User: Which surface of the target, an archaeal WYL domain-containing protein, does this nanobody cover?

Target: MVSLTKAEKDKLKEILTKSKDKEAKEIIKKIDNEKKLKYAYYKKDIKAFLRQAFKEKKKVKIRYYSLSSDEIKWRTVSIYQLGSDFIIAYCHLRNEERTFVTDRISQAAILDESYKIPNG

Starting binder: QVQLVESGGGLVQAGGSLRLSCAVSGRTFRTYAYGWFRQAPGKEREFVAGIGGFTGRTYVADSAKGRFTISRDNAKNSVYLQMDSLKPEDTALYYCAAARYWNSDTLRDPSSYDYWGQGTQVTVSS

The two are predicted to dock like this:
């Protein structure tokens, strides 16, 4: 998942406006209507977003380093429980419940999509 | 910080059943994943069954599928292994273990577990 800056969006629209492709106008519309996510980058802010998302039962997009696979990927998660240095969440990328170590989250954004906590 | 105490082992005839119990100390019982492992003489410790996380999803080794069932009782802070249709090759020292951090892959890996019980012996006679 890629988030574009204002400058990048402006440049893309400039390029698309000059295109004769029928789809160019529709793509410009999508850029103009793109939902703007607020991202947290610092550890304190990331923790605050996780607490807020859990309180509001909103899904969170996290950029997570997985030690076991040695990969960094974006994941959409539904938080089931907050810990002091981890969360327990359903990972929509892998369709499984697991822990995420908070120190390995480098970015987070709260999504509008709601979830329900299952009975445990 | 977390202590695990196994019980319920013993001698049983082939085809019989045993229920192992693992009493878990501490308030964080529901946040940990738990696994049962076994070790026969001269063999490496192997995964038997695991139960994890908030939802309590279970995982069972192929050698135990259909015969063993892992469960937990959140009110008693206990984890159980129901062993049915026991075979002589199930003879081993059975360990309960707990992991703070886990996923479906690491749940099967003994090196991923932070706390271990002392084990309970299961002996299946023919």

Reply: It lies mainly across the target's strands, including Tyr80, Phe86, Ile88 and the stretch from Glu96 to Thr99. Structures and binding outcomes here are computer predictions, not measurements. Numbering runs sequentially along each chain, not by an antibody scheme. Each variant mutates the best binder so far, called the template, and is compared with it.

User: Does the binder bind better with arginine 30 to tyrosine?

Reply: No, predicted binding is about the same, so the template stays. In CDR1, arginine grazes target Gly120 and tyrosine grazes target Gln81, suggesting that neither contributes much.

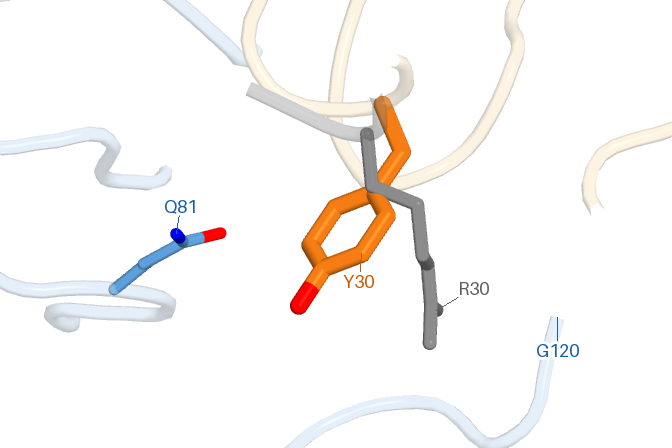
Arginine 30 to tyrosine, with the old side chain gray, the new one orange, and target Gln81 and Gly120 blue. Here and below, any dashes link polar atoms that lie close in one sampled model; the text follows the consensus of the predictions, so the two can differ.

User: Would threonine 55 to tyrosine leave binding unaffected?

Reply: No, predicted binding drops. This CDR2 threonine rests against target Tyr80 and Glu97 and hydrogen-bonds to the glutamate. Tyrosine reaches target Pro118 but retains only the backbone bond to Glu97, so the small hydroxyl side chain probably fits better.

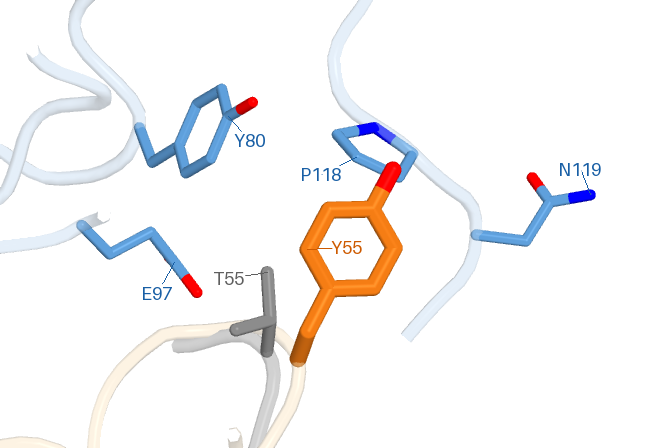
Threonine 55 to tyrosine, with target Tyr80, Glu97 and Pro118.

User: Should I expect asparagine 103 to glutamine to boost binding?

Reply: No, expect a steep decline. In CDR3, asparagine lies against target Arg98, whereas the variant cannot be placed reliably on the target. The chemistry is similar, so the extra length may be at fault.

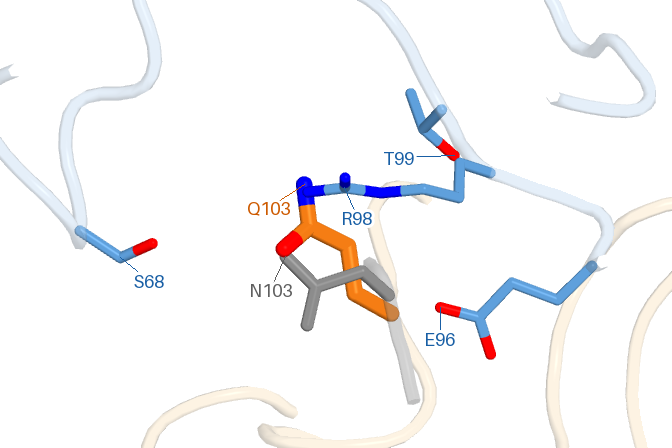
Asparagine 103 to glutamine, with target Ser68, Glu96 and Arg98.

User: Is the phenylalanine 54 to isoleucine variant a better binder than the template?

Reply: Yes, it is predicted to be better and becomes the template. Isoleucine gives up target Ile117 but keeps the Tyr80 packing and the backbone hydrogen bond to Glu97. Binder Thr55 moves from target Tyr80 to Pro118, and binder Ser104 gains a backbone hydrogen bond to target Glu96. A smaller hydrophobic group may let the loops settle better.

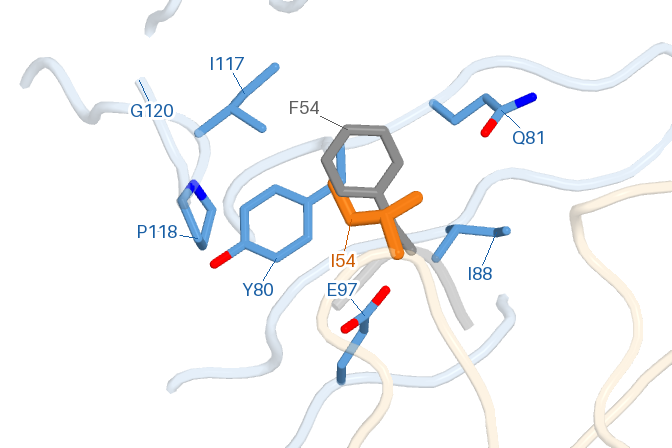
Phenylalanine 54 to isoleucine, with target Tyr80, Glu97 and Ile117.

User: Does tyrosine 101 to arginine improve recognition of the target?

Reply: No, predicted recognition worsens. The CDR3 tyrosine hydrogen-bonds to target Asp85 and leans on Phe86 and Val101, while arginine lies against target Phe86 and Thr99. The binder shifts, gaining contacts through CDR1 and CDR2, but its Trp102 stops packing against target Arg98 and Thr99, which may outweigh those gains.

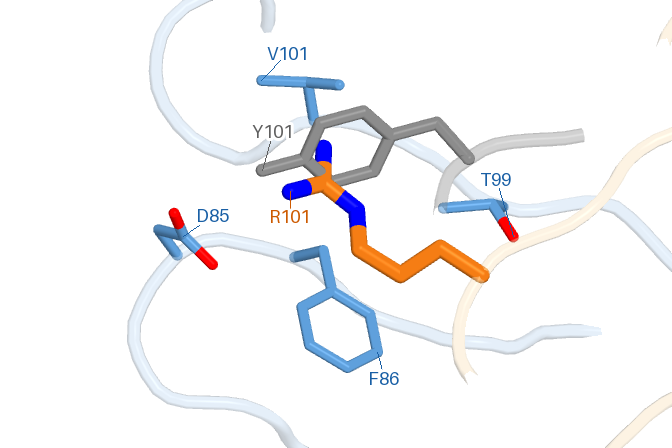
Tyrosine 101 to arginine, with target Asp85, Phe86 and Thr99.

User: Does it bind better with tyrosine 101 to phenylalanine?

Reply: No, modelled binding is worse. The ring still meets target Phe86, but the Asp85 hydrogen bond and Val101 packing disappear. The hydroxyl probably helps anchor that ring.

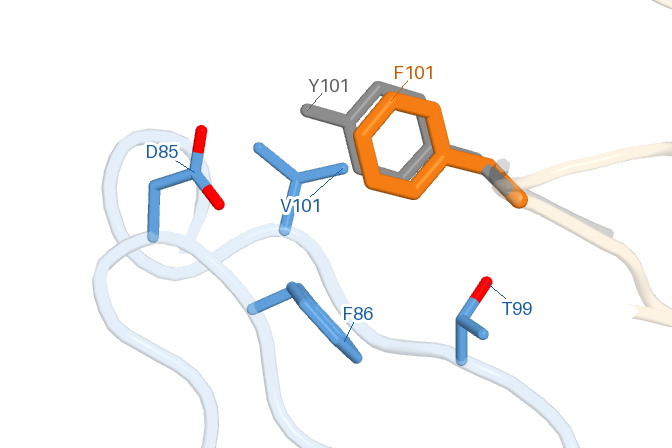
Tyrosine 101 to phenylalanine, with target Asp85, Phe86 and Val101.

User: Is binding unaffected by combining threonine 31 to asparagine, tyrosine 59 to phenylalanine, tyrosine 101 to tryptophan and tryptophan 102 to histidine?

Reply: No, predicted binding falls sharply, and no dependable complex emerges. In the template, Thr31 sits against target Phe86 and Ile88, while binder Tyr59 only brushes target Glu97. Binder Trp102 covers target Glu97 through Thr99, pairing backbones with Thr99. Losing that large ring or binder Tyr101's hydroxyl could be costly, but no mutation can be singled out.

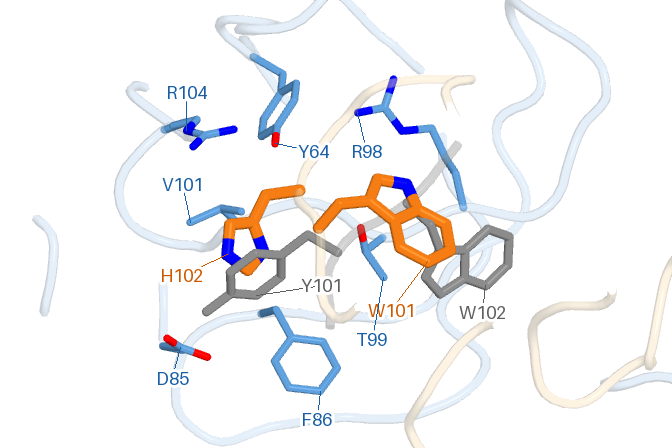
Tryptophan 102 to histidine and tyrosine 101 to tryptophan, laid onto the earlier pose, with target Asp85, Phe86, Arg98 and Thr99.

User: Should I expect a boost from glycine 52 to threonine?

Reply: Yes, a boost is predicted, and this becomes the template. Neither residue makes a lasting target contact, so contacts don't explain the gain. Threonine might stiffen CDR2.

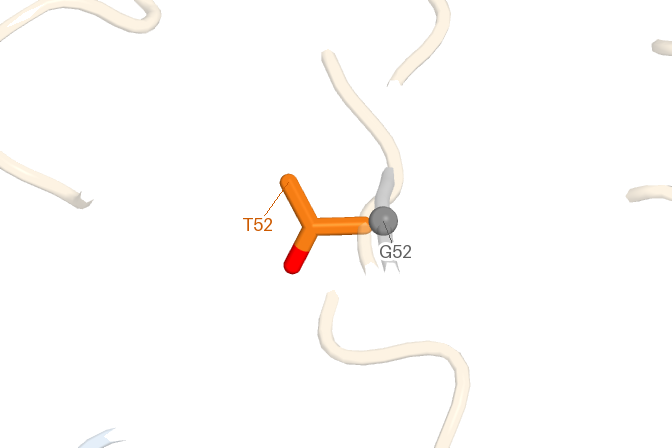
Glycine 52 to threonine, with no target residue close enough to draw.

User: Is a variant with tyrosine 34 to methionine, glycine 53 to proline, glycine 56 to asparagine and tyrosine 101 to aspartate a better binder?

Reply: Yes, it is computed to be better, and all four mutations carry forward. Asp101 trades tyrosine's contacts for a hydrogen bond to target Thr99 and a salt bridge with the positively charged target Arg104. Binder Pro53 skims target Ile88 and Glu97, where glycine skimmed only the latter. Binder Asn56 newly brushes that glutamate, and binder position 34 still has no steady contact. Meanwhile, binder Thr52 and Ile54 gain packing against target Glu97, with Thr52 also hydrogen-bonding to it. The credit belongs to the combination.

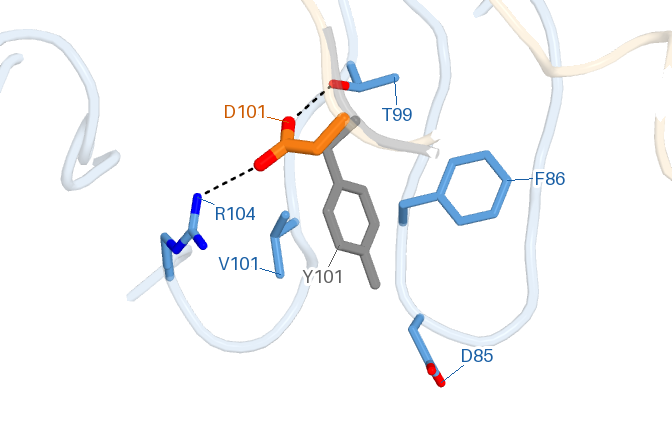
Tyrosine 101 to aspartate, with target Asp85, Thr99 and Arg104.

User: Does recognition improve with threonine 52 to asparagine, proline 53 to phenylalanine, isoleucine 54 to valine and serine 104 to arginine?

Reply: No, predicted recognition worsens greatly, leaving the binder's placement uncertain. The template's Thr52, Pro53 and Ile54 gather around target Glu97, and its Ser104 hydrogen-bonds to target Glu96. Bulky replacements may crowd these sites, though their effects cannot be separated.

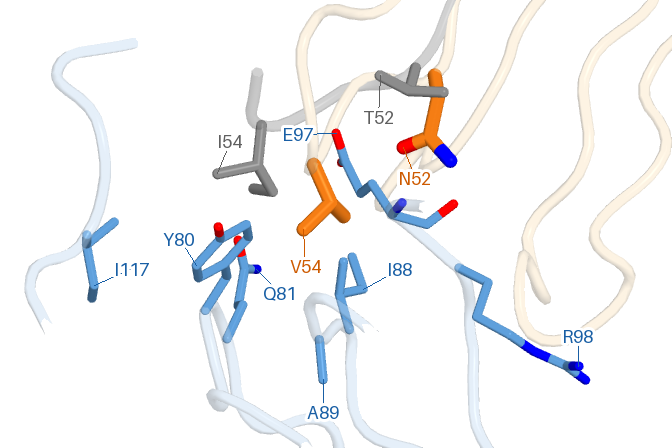
Isoleucine 54 to valine and threonine 52 to asparagine, laid onto the earlier pose, with target Tyr80, Ile88 and Glu97.

User: Does the binder do better with alanine 33 to glycine?

Reply: Yes, predicted binding is better, making this the template. Neither version of this CDR1 residue touches the target consistently, so the contacts offer no explanation.

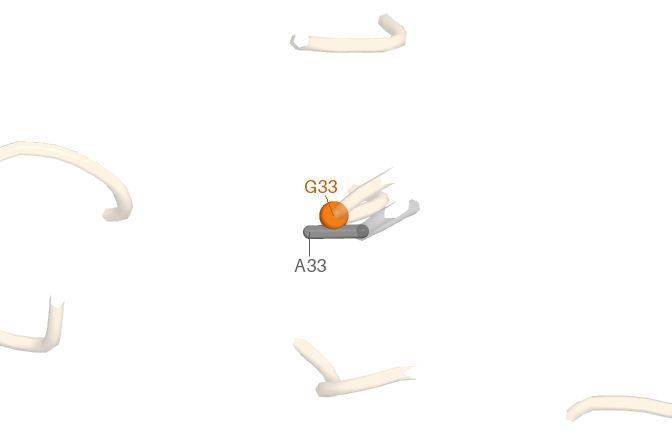
Alanine 33 to glycine, with no target residue near enough to show.

User: Is it true that proline 53 to glycine leaves binding unaffected?

Reply: No, computed binding drops steeply. Proline only skims target Ile88 and Glu97, yet without it no reliable pose appears. Its rigid ring may hold CDR2 in shape. Earlier templates manage with glycine here, so any such need probably depends on the mutations now around it.

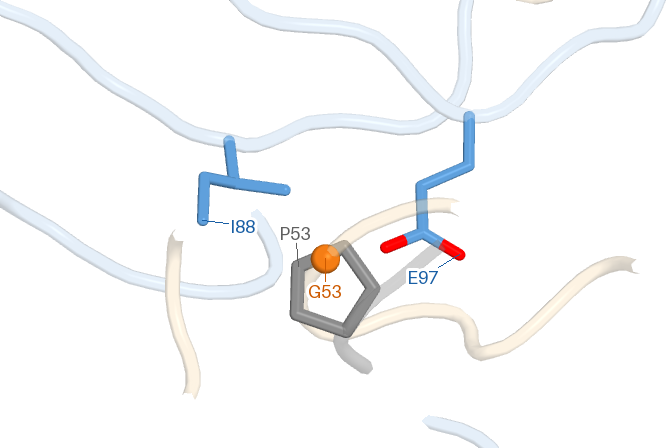
Proline 53 to glycine, laid onto the earlier pose, with target Ile88 and Glu97.

User: Should I expect isoleucine 54 to proline to strengthen binding?

Reply: No, expect a large decline. Isoleucine nestles among target Tyr80, Gln81, Ile88 and Glu97, while proline keeps only Tyr80. Proline has no backbone NH, which likely explains the lost backbone hydrogen bond to target Glu97. Binder Thr52 also lets go of that glutamate, and binder Thr55 loses its backbone bond to it.

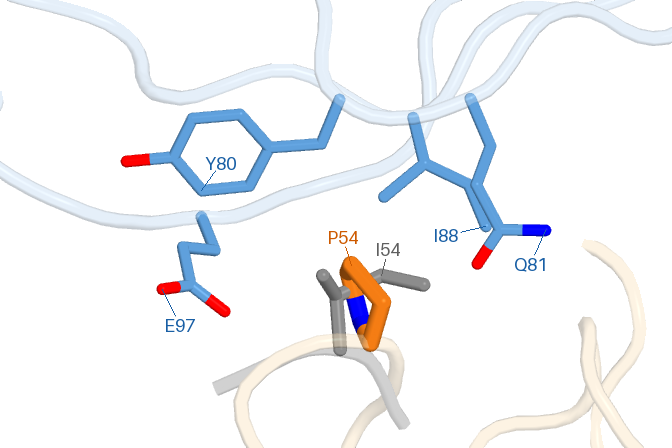
Isoleucine 54 to proline, with target Tyr80, Gln81, Ile88 and Glu97.

User: Is the binder better with threonine 31 to isoleucine, isoleucine 54 to valine, arginine 57 to asparagine and threonine 106 to serine?

Reply: No, it is predicted to be poorer. Binder Ile31 keeps threonine's partners, but the shorter Val54 loses packing against target Glu97. Binder Asn57 merely grazes that glutamate, giving up arginine's hydrogen bond to the backbone of target Asn95. Target Ser68 loses both its light touch with binder position 106 and its hydrogen bond with binder Asn103. These losses may add up.

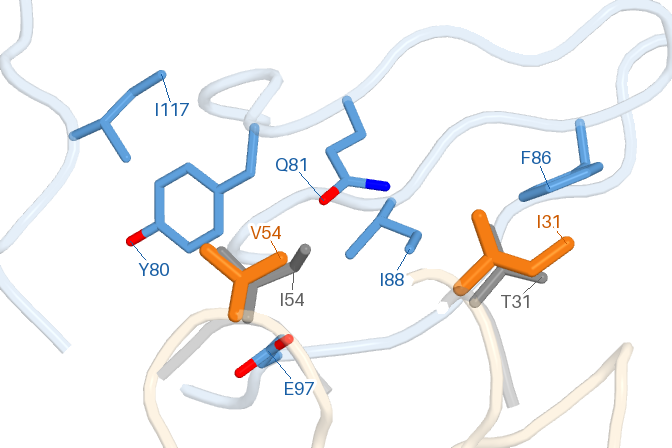
Isoleucine 54 to valine and threonine 31 to isoleucine, with target Tyr80, Phe86, Ile88 and Glu97.

User: Does asparagine 103 to glutamate confer better recognition?

Reply: No, modelled recognition is far worse. Glutamate stays against target Arg98 and forms salt bridges with it and Arg94. However, it loses asparagine's hydrogen bond to target Ser68 and brings negative charge near target Glu96, against which binder Ser104 stops packing. Repulsion may contribute, but glutamine also fares badly, pointing to length as a shared problem.

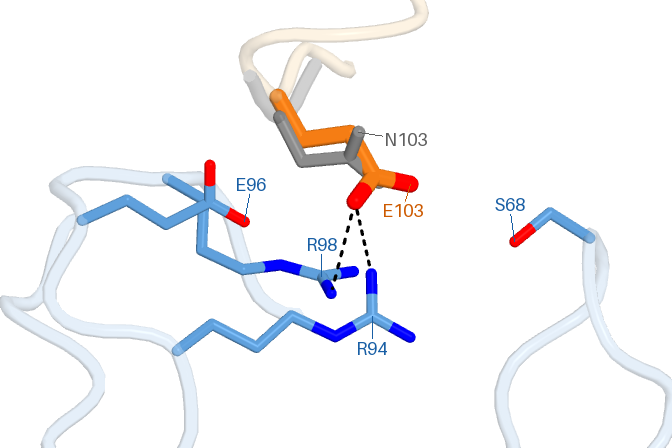
Asparagine 103 to glutamate, with target Ser68, Arg94, Glu96 and Arg98.

User: Does it bind better with threonine 52 to serine, isoleucine 54 to arginine, aspartate 101 to isoleucine and aspartate 105 to glutamate?

Reply: No, predicted binding is much worse. Binder Arg54 adds a hydrogen bond to target Gln81, and binder Glu105 reaches target Ser68 and Arg98 while keeping the Arg94 salt bridge. But binder Ser52 holds target Glu97 without threonine's packing, and nonpolar binder Ile101 merely rests on target Thr99, forfeiting that hydrogen bond and the target Arg104 salt bridge. Binder Thr31 and Trp102 also come off target Ile88. The losses seem to dominate, with no single cause isolated.

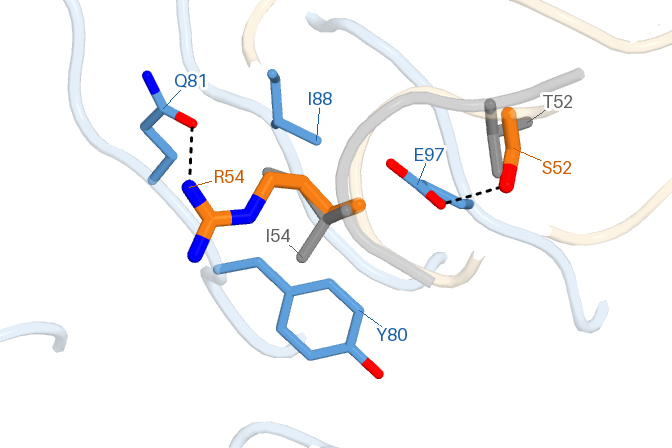
Isoleucine 54 to arginine and threonine 52 to serine, with target Tyr80, Gln81, Ile88 and Glu97.

User: Which design is best overall?

Reply: The template that results from alanine 33 to glycine. It also carries tyrosine 34 to methionine, glycine 52 to threonine, glycine 53 to proline, phenylalanine 54 to isoleucine, glycine 56 to asparagine and tyrosine 101 to aspartate. Its predicted binding is far better than the starting binder's, and its interface is confidently modelled.

Final binder: QVQLVESGGGLVQAGGSLRLSCAVSGRTFRTYGMGWFRQAPGKEREFVAGITPITNRTYVADSAKGRFTISRDNAKNSVYLQMDSLKPEDTALYYCAAARDWNSDTLRDPSSYDYWGQGTQVTVSS

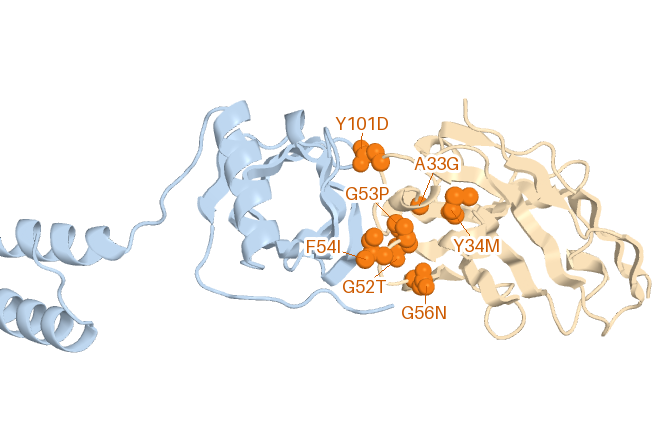
The final complex, with the target pale blue, the binder pale orange and side chains that differ from the start as orange spheres.

User: What does this target want from a binder?

Reply: The predictions favor a CDR2 built around target Glu97. On the binder, that means hydrogen-bonding threonines at 52 and 55, proline at 53, and isoleucine at 54, which covers target Tyr80 and Ile88 while its backbone bonds to the glutamate. In CDR1, Thr31 meets target Phe86 and Ile88, and glycine is preferred to alanine at binder position 33.

In CDR3, they favor keeping the large Trp102 along target Glu97 to Thr99, flanked by short polar side chains. Binder Asn103 pairs with target Ser68, binder Ser104 with target Glu96, and binder Asp101 and Asp105 with target Arg104 and Arg94, respectively. Of these residues, only Asn103 is replaced in isolation, so the other preferences are less certain.

They argue against tyrosine at binder position 55, proline at 54, a return to glycine at 53, arginine or phenylalanine at 101, and longer side chains at 103, even one that adds salt bridges.